# A nanobody against the carrier domain of Dictyostelium polyketide synthase 15

The nanobody covers a surface formed by three parts of the carrier domain of probable polyketide synthase 15 from Dictyostelium discoideum: the N-terminal strand, a helix end with the loop that follows it, and the C-terminal end of the domain. This surface combines exposed backbone with several isoleucines.

Target sequence: VDSLNIKDIFINKISEFLSIESSKINQDLRLLDYGADSLLTVQLKNWIDKEISPNIITIQQIQNNTISLVIKIIITAI

Starting nanobody sequence: DVQLQESGGGLVQAGGSLRLSCAASGSTLSDYSVGWWRQAPGKEREFVARISRDGSILLADSVKGRFTISIDSAENTLALQMNRLKPEDTAVYYCFAVRGSFYWGQGTQVTVSS

Folding the sequences together gives this model.
């Protein structure tokens, strides 16, 4: 693979974690609004560090922001 | 879109050094966060080093003190200086550039013999 879009891979991962089709995810909601617990949040943080880039976002930022803002934070910080 | 081509890999004895290079075309590397991943056989890929767009550098703990990452803006190339190599550093090394999307090259093999 010569390229991957960060927004697309993140949304696909959220789709897997929540068991919700990517097209049905409301990005103006937080993961907490979908019932995500602390374990899922930590797993997502670990996945971001490993598969996108380490040390670009905190657990608190993942929990406290809408999905769209989390994506923006990741893209901006990297 | 940016195209990346790695070079400089090879076989080296433990304790030795290698310098990897990544030539970029189609775009200017300084517009991207750039870095290196590596992947050993049968393992998931591992982050090695990154220079962010603001110039900040991050190295994986496993390579701190041994590897140095740098960019030559005039030549539009990214380099990874690898010193005090260990057999555990054996992997295919991939240069990447990222801005909204990741781009990476074909990889260059580094083999460190004991």
């Amino acid at each position: 693979v010569d390229s991957l879009n960060i927004k697309d891979i993140f949304i696909n991962k959220i789709s897997e974690f929540l068991s919700i089709e990517s097209s049905k995810i409301n990005q103006d909601l937080r993961l907490l609004d979908y019932g995500a617990d602390s374990l899922l949040t930590v797993q997502l943080k670990n996945w971001i560090d490993k598969e996108i880039s380490p040390n670009i976002i905190t657990i608190q930022q993942i929990q406290n922001n809408t999905i769209s803002l989390v994506i923006k934070i990741i893209i901006t910080a990297i | 879109d940016v195209q990346l081509q790695e070079s400089g890999g090879g076989l080296v004895q433990a304790g030795g050094s290698l310098r990897l290079s990544c030539a970029a075309s189609g775009s200017t590397l300084s517009d991207y966060s750039v870095g290196w991943w590596r992947q050993a056989p049968g393992k998931e890929r591992e982050f090695v080093a990154r220079i962010s767009r603001d110039g900040s550098i991050l190295l994986a703990d496993s390579v701190k003190g041994r590897f140095t990452i740098s960019i030559d803006s005039a030549e539009n190339t990214l380099a990874l200086q690898m010193n005090r190599l260990k057999p555990e550093d054996t992997a295919v090394y991939y240069c990447f550039a990222v801005r909204g999307s990741f781009y990476w090259g074909q990889g260059t093999q580094v083999t460190v013999s004991s």

Residues are numbered sequentially along each chain, without an antibody numbering scheme. In the starting design, CDR3 runs alongside target D2 to I6, CDR2 meets target S53, P54 and I75, and framework residues form salt bridges with target K50 and E51. All structures and effects described here are computed from models of the interface, and none is measured. Each round tests one substitution in the nanobody against the working design, the best sequence up to that point.

## CDR2 at the target loop and C terminus

In round 1, S52N lowers predicted affinity. Nanobody S52 only grazes target A77 and I78, and the variant yields no reliable model of the complex. The larger asparagine may be hard to accommodate beside the end of the target chain. The starting design remains the working design.

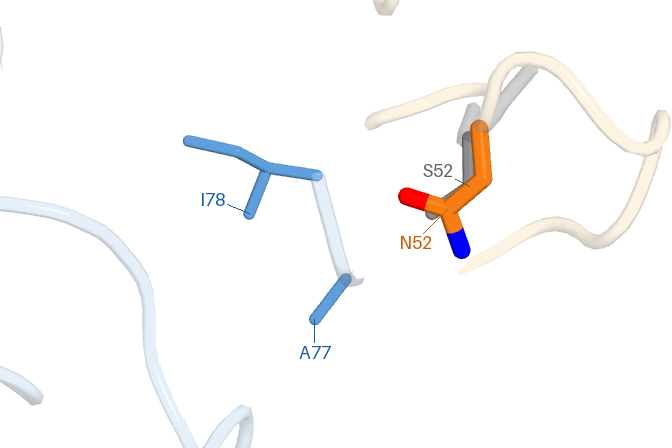
S52N beside target A77 and I78, with the old side chain in gray, the new one in orange and target residues in blue. Each close-up shows one of several predicted models, with close polar atoms joined by dashes; some don't hold up in repeat predictions, and the text doesn't count them.

Round 2 tests R50K, and predicted affinity is lower. Nanobody R50 hydrogen bonds to target S53 and the backbone of P54, whereas the lysine variant cannot be placed with confidence. Lysine keeps the charge but lacks the broad guanidinium group, which probably lets arginine reach both partners at once.

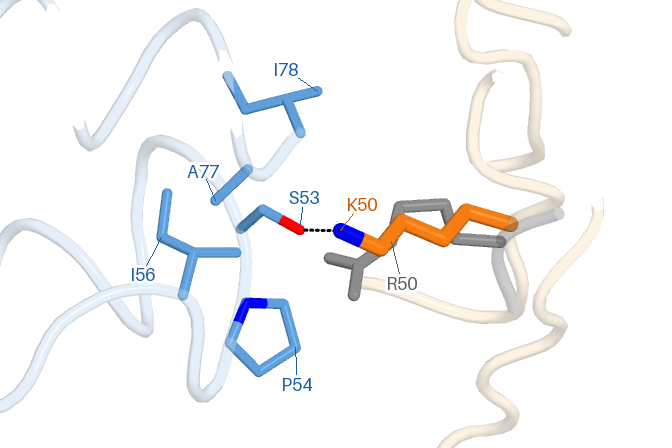
R50K with target S53, P54, I56, A77 and I78.

## CDR3 at the N-terminal strand

With S101L in round 3, predicted affinity falls. Nanobody S101 lies in light contact with target L4, N5 and I6, and the binding arrangement with leucine is uncertain. A longer, wholly nonpolar side chain may be a poor neighbor for the amide of target N5.

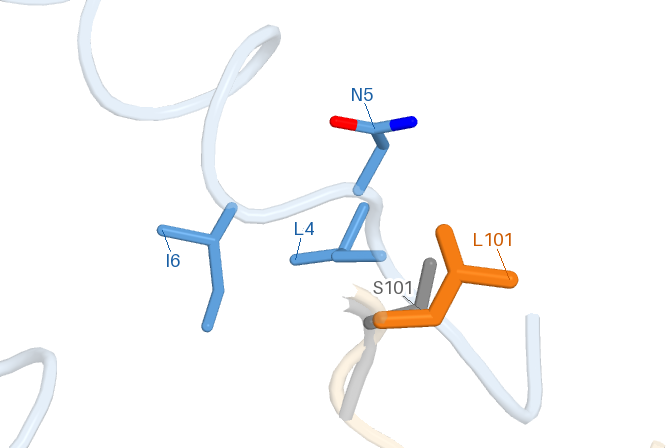
S101L alongside target L4, N5 and I6.

## CDR2 over the loop proline

Round 4 introduces L58H, which gives lower predicted affinity. Nanobody L58 rests against target P54, a nonpolar contact well suited to the proline ring. The histidine variant has no dependable model, but its more polar ring plausibly makes a poorer cover for proline.

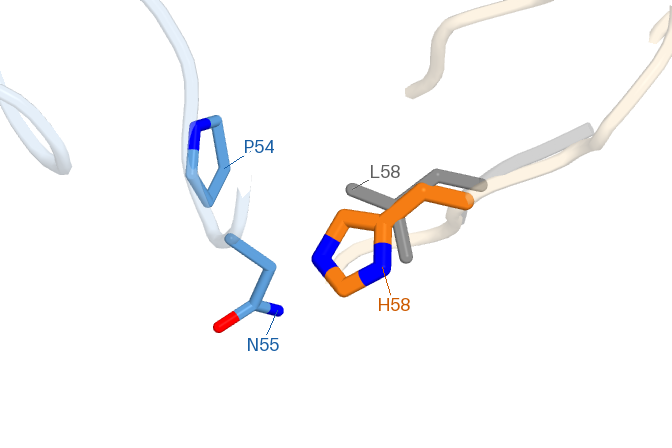
L58H near target P54 and N55.

## CDR3 along the strand and the isoleucine patch

G100W, in round 5, reduces predicted affinity. Nanobody G100 forms a main-chain hydrogen bond with target I6, and no well-defined complex emerges with tryptophan. The bulky indole may not fit while the two backbones stay paired.

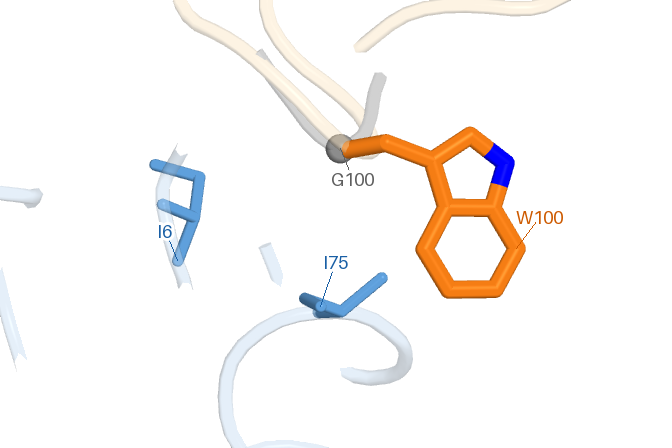
G100W near target I6 and I75.

Round 6 tests G100E at the same position, and predicted affinity is higher. Nanobody E100 retains the main-chain bond to target I6 and adds side-chain packing against target I75. No salt bridge appears, so the benefit probably comes from a slim, flexible side chain reaching the helix where a rigid indole may not fit. G100E enters the working design.

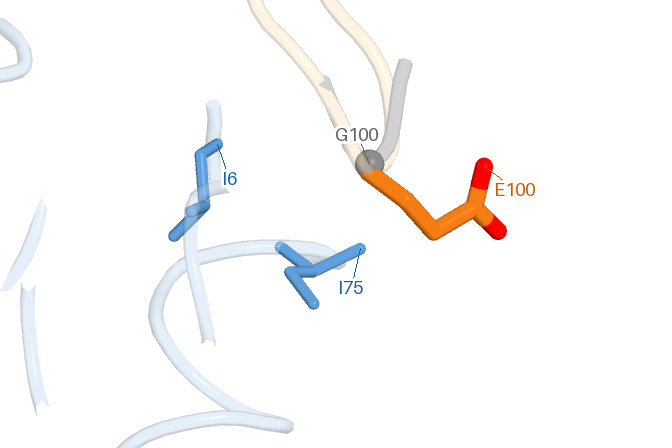
G100E near target I6 and I75.

In round 7, F102T brings predicted affinity down. Nanobody F102 pairs its backbone with target L4 and sets its ring against target I6, I52 and I78, joining all three parts of the surface. Threonine keeps the backbone bond but loses all of this packing.

The change also spreads along CDR3. Nanobody S101 loses the hydrogen bond it makes to target N5 in the working design, and nanobody W104 loses both its backbone bond and its packing with target D2. The phenyl ring thus appears to steady the neighboring strand as well as cover the isoleucines.

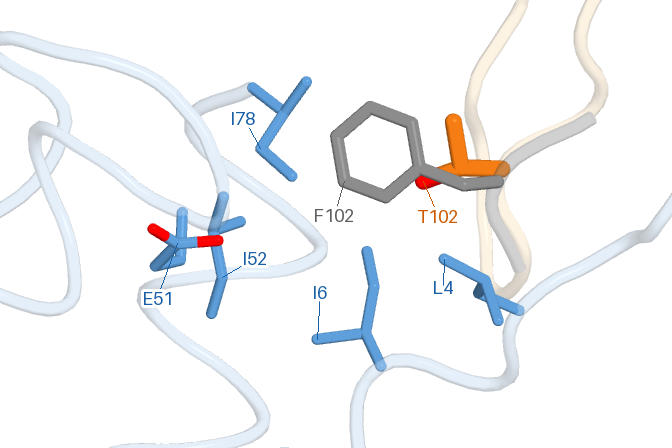
F102T with target L4, I6, E51, I52 and I78.

Predicted affinity rises with S101T in round 8. Like serine, nanobody T101 hydrogen bonds to target N5, and it also packs against target L4 and N5. Threonine adds a methyl group while keeping the hydroxyl that leucine lacks, and its branched side chain generally favors an extended backbone. Both features may contribute. The working design now carries G100E+S101T.

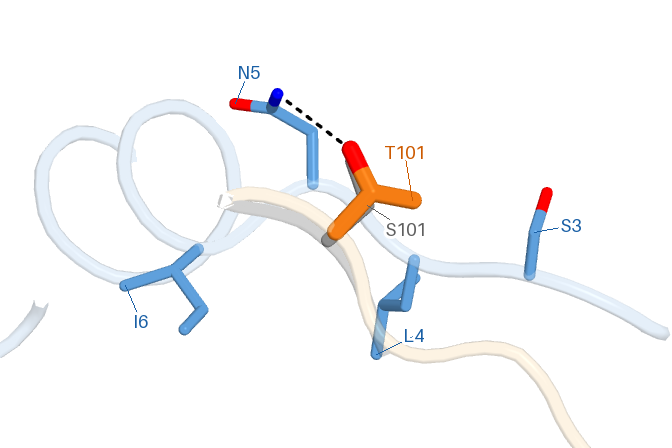
S101T alongside target S3, L4, N5 and I6.

Round 9 tests Y103S, and predicted affinity is much lower. Nanobody Y103 lies against target S3, while serine only brushes target D2 and S3. The hydrogen bond from nanobody T101 to target N5 also disappears. The drop is large for the loss of so modest a contact, which suggests that the tyrosine also helps hold CDR3 in its pairing conformation.

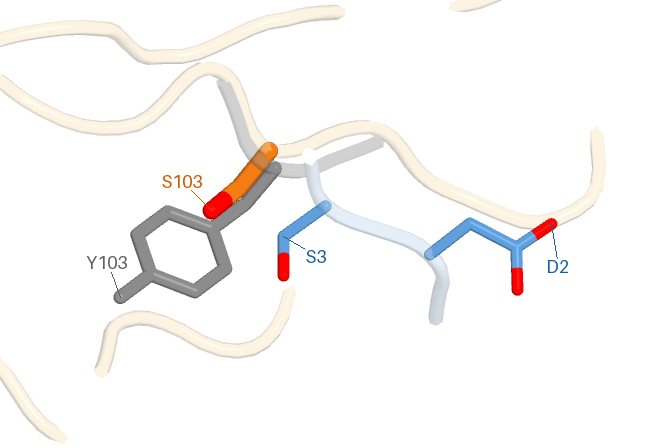
Y103S beside target D2 and S3.

T101P in round 10 lowers predicted affinity sharply. Nanobody T101 supplies packing against target L4 and N5 and a hydrogen bond to N5, whereas the proline variant has no trustworthy bound model. Proline removes the hydroxyl and constrains the backbone between nanobody E100 and F102, both of which pair with the target strand. It probably disrupts that pairing.

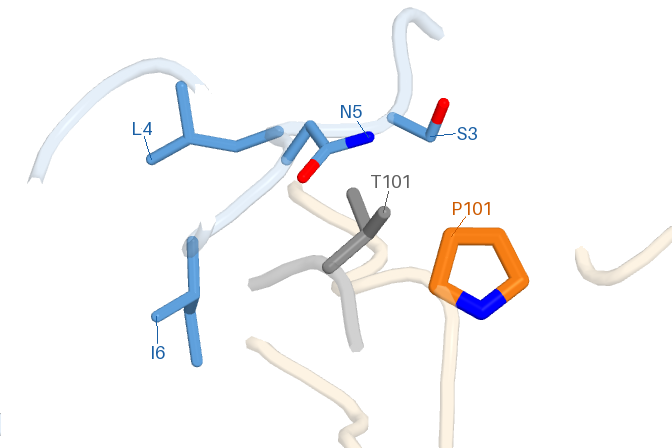
T101P alongside target S3, L4, N5 and I6.

## CDR2 hydrogen bonds to the loop

In round 11, R50H gives much lower predicted affinity. The hydrogen bonds from nanobody R50 to target S53 and P54 are again at stake, and the histidine variant cannot be positioned reliably. Histidine is shorter than arginine and mostly uncharged at neutral pH. Together with the lysine result, this suggests that the site needs both the reach of arginine and its several hydrogen-bond donors.

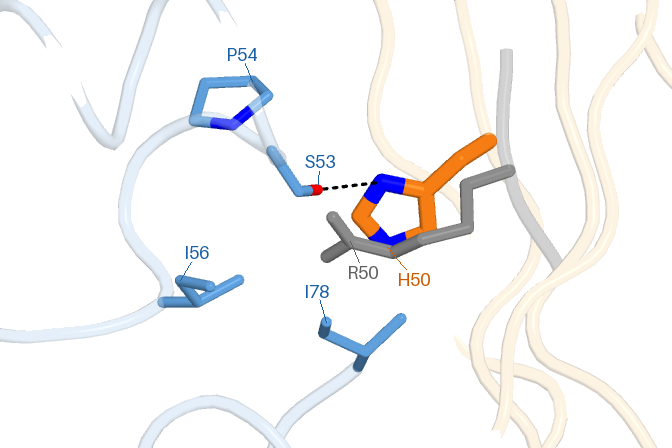
R50H with target S53, P54, I56 and I78.

## CDR3 in the isoleucine patch

Round 12 introduces F102W, and predicted affinity drops steeply. Nanobody W102 makes the same backbone bond to target L4 as phenylalanine and packs against the same target residues, I6, I52 and I78. The contacts therefore do not explain the result. One possibility is that the patch closely fits a phenyl ring, with threonine too small and tryptophan too large.

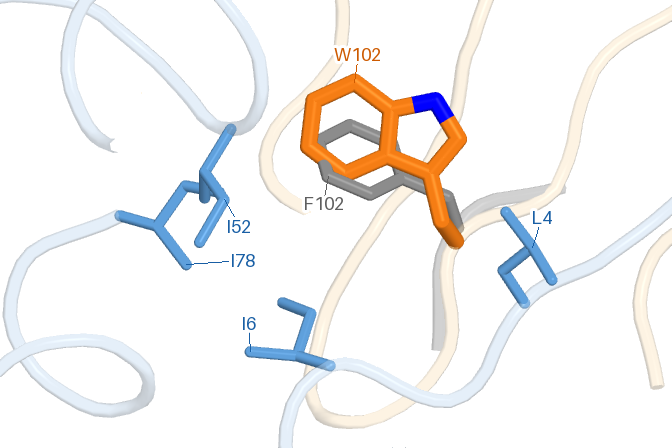
F102W with target L4, I6, I52 and I78.

## CDR2 across the loop surface

With L58F in round 13, predicted affinity is higher. Leucine at this nanobody position packs only against target P54, while phenylalanine extends the contact to target N55. Aromatic rings often pack well against proline, and the histidine result suggests that a larger, less polar ring suits this site. The working design becomes L58F+G100E+S101T.

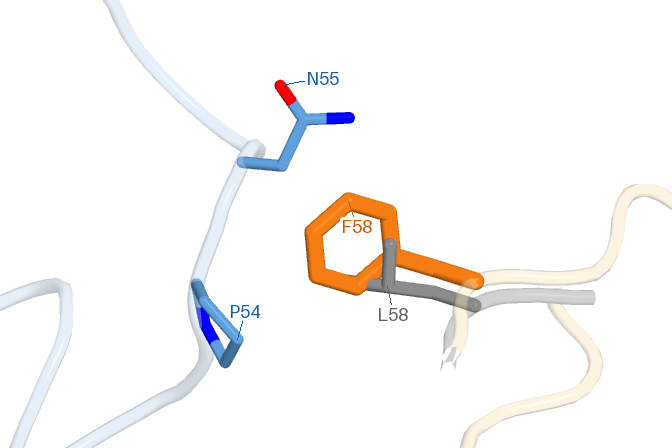
L58F near target P54 and N55.

## The isoleucine patch and the C-terminal helix

V98A, tested in round 14, lowers predicted affinity. Nanobody V98 packs against target I6 and I78, but alanine retains only a faint contact with I78. Nanobody T101 also loses its packing against target L4 and N5 and its hydrogen bond to N5. A new hydrogen bond from nanobody R53 to the backbone of target T76 does not make up the difference. Valine likely fills space beside nanobody F102 and helps keep CDR3 seated.

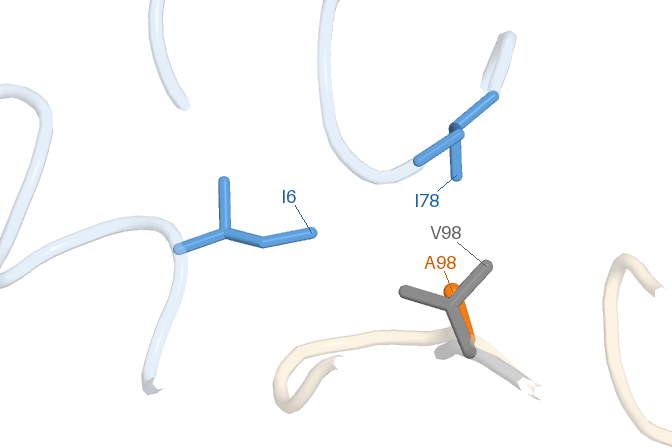
V98A beside target I6 and I78.

In round 15, predicted affinity is lower with R53Y. Nanobody R53 hydrogen bonds to the backbone of target I75, near the end of the C-terminal helix. Tyrosine loses this bond and makes only marginal contact with target I78. Helix C termini expose carbonyl oxygens, which a flexible, positively charged donor is well suited to meet.

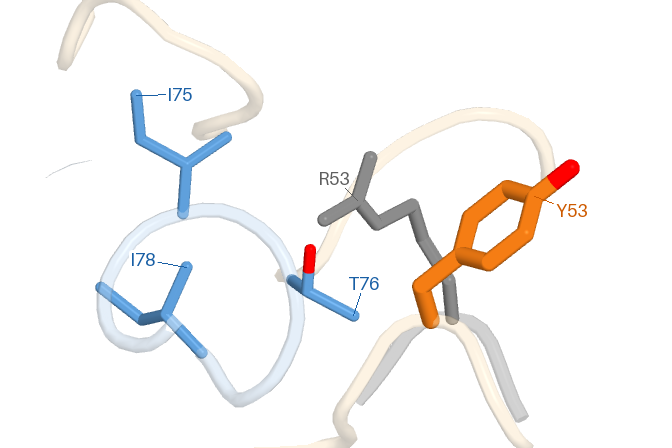
R53Y near target I75, T76 and I78.

Round 16 tests R53M, and predicted affinity again declines. The bond to the backbone of target I75 is lost, and nanobody M53 makes no persistent contact with the target. Methionine is long and flexible but has no side-chain donor, supporting the inference that the charged tip of arginine matters here.

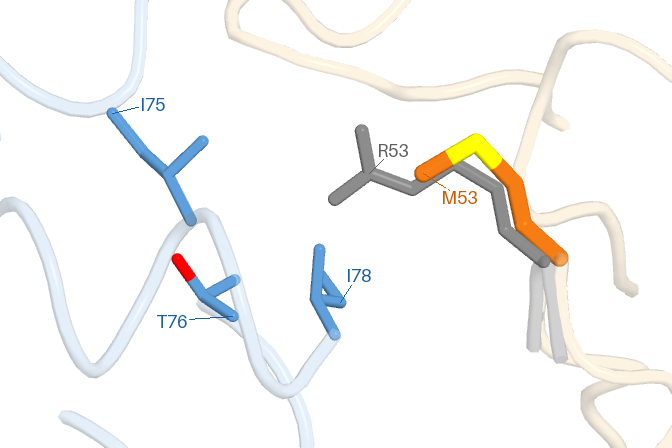
R53M near target I75, T76 and I78.

## The aromatic contact at the loop

F58Y in round 17 leaves predicted affinity essentially unchanged. Nanobody Y58 packs against target P54 and N55 just as phenylalanine does, and its hydroxyl gains no hydrogen bond to the target. The six-membered ring seems to account for the contact, and the working design keeps F58.

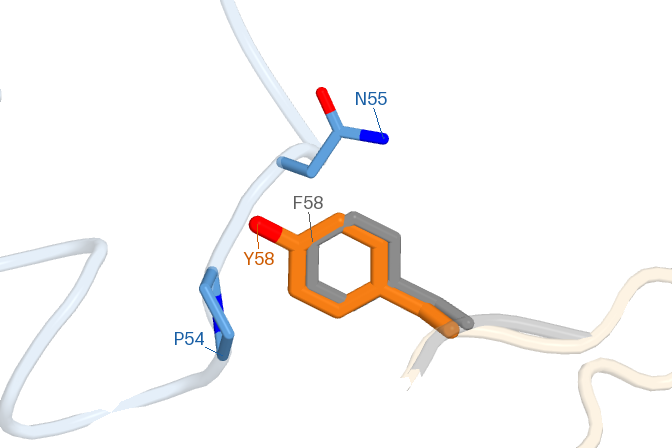
F58Y near target P54 and N55.

## The resulting design and what the target favors

The best design overall is L58F+G100E+S101T. Its predicted affinity is much higher than that of the starting design, although confidence in the modelled interface is only moderate. Each retained substitution adds packing while preserving the contacts already made at its position. In this model, nanobody S52 also hydrogen bonds to the backbone of target I78, and nanobody R50 packs against that residue.

Final nanobody sequence: DVQLQESGGGLVQAGGSLRLSCAASGSTLSDYSVGWWRQAPGKEREFVARISRDGSIFLADSVKGRFTISIDSAENTLALQMNRLKPEDTAVYYCFAVRETFYWGQGTQVTVSS

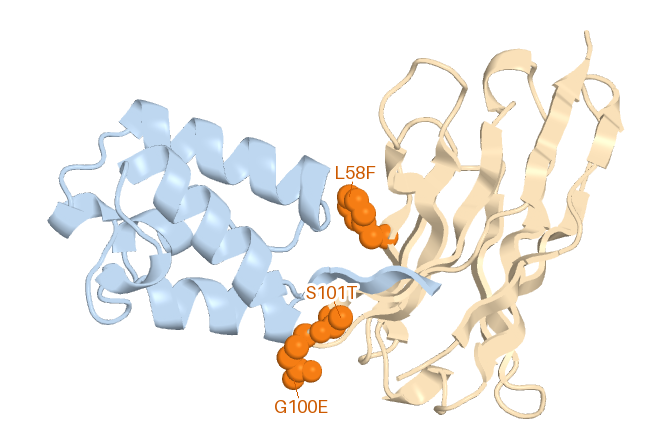
The whole final complex, with the target in pale blue, the nanobody in pale orange and the side chains that differ from the start as orange spheres.

The predictions favor a CDR3 that pairs with the target strand, through backbone bonds from nanobody positions 100, 102 and 104 to target I6, L4 and D2. Along this stretch, they favor a flexible glutamate at 100 that reaches target I75, a small hydroxyl-bearing threonine at 101 for target N5, and a tyrosine at 103 over target S3. The patch of target I6, I52 and I78 is best covered by closely fitted nonpolar side chains, nanobody V98 and F102.

In CDR2, the predictions favor arginine at 50 for the target loop and at 53 for the helix end, a small serine at 52, and phenylalanine or tyrosine at 58 over target P54 and N55. The salt bridges from nanobody E44 and R45 to target K50 and E51 persist, but their contribution is untested. The changes to avoid in the nanobody are tryptophan at 100 or 102, leucine or proline at 101, asparagine at 52, histidine at 58, smaller side chains at 98, 102 or 103, and the tested replacements of either CDR2 arginine, even by lysine at 50.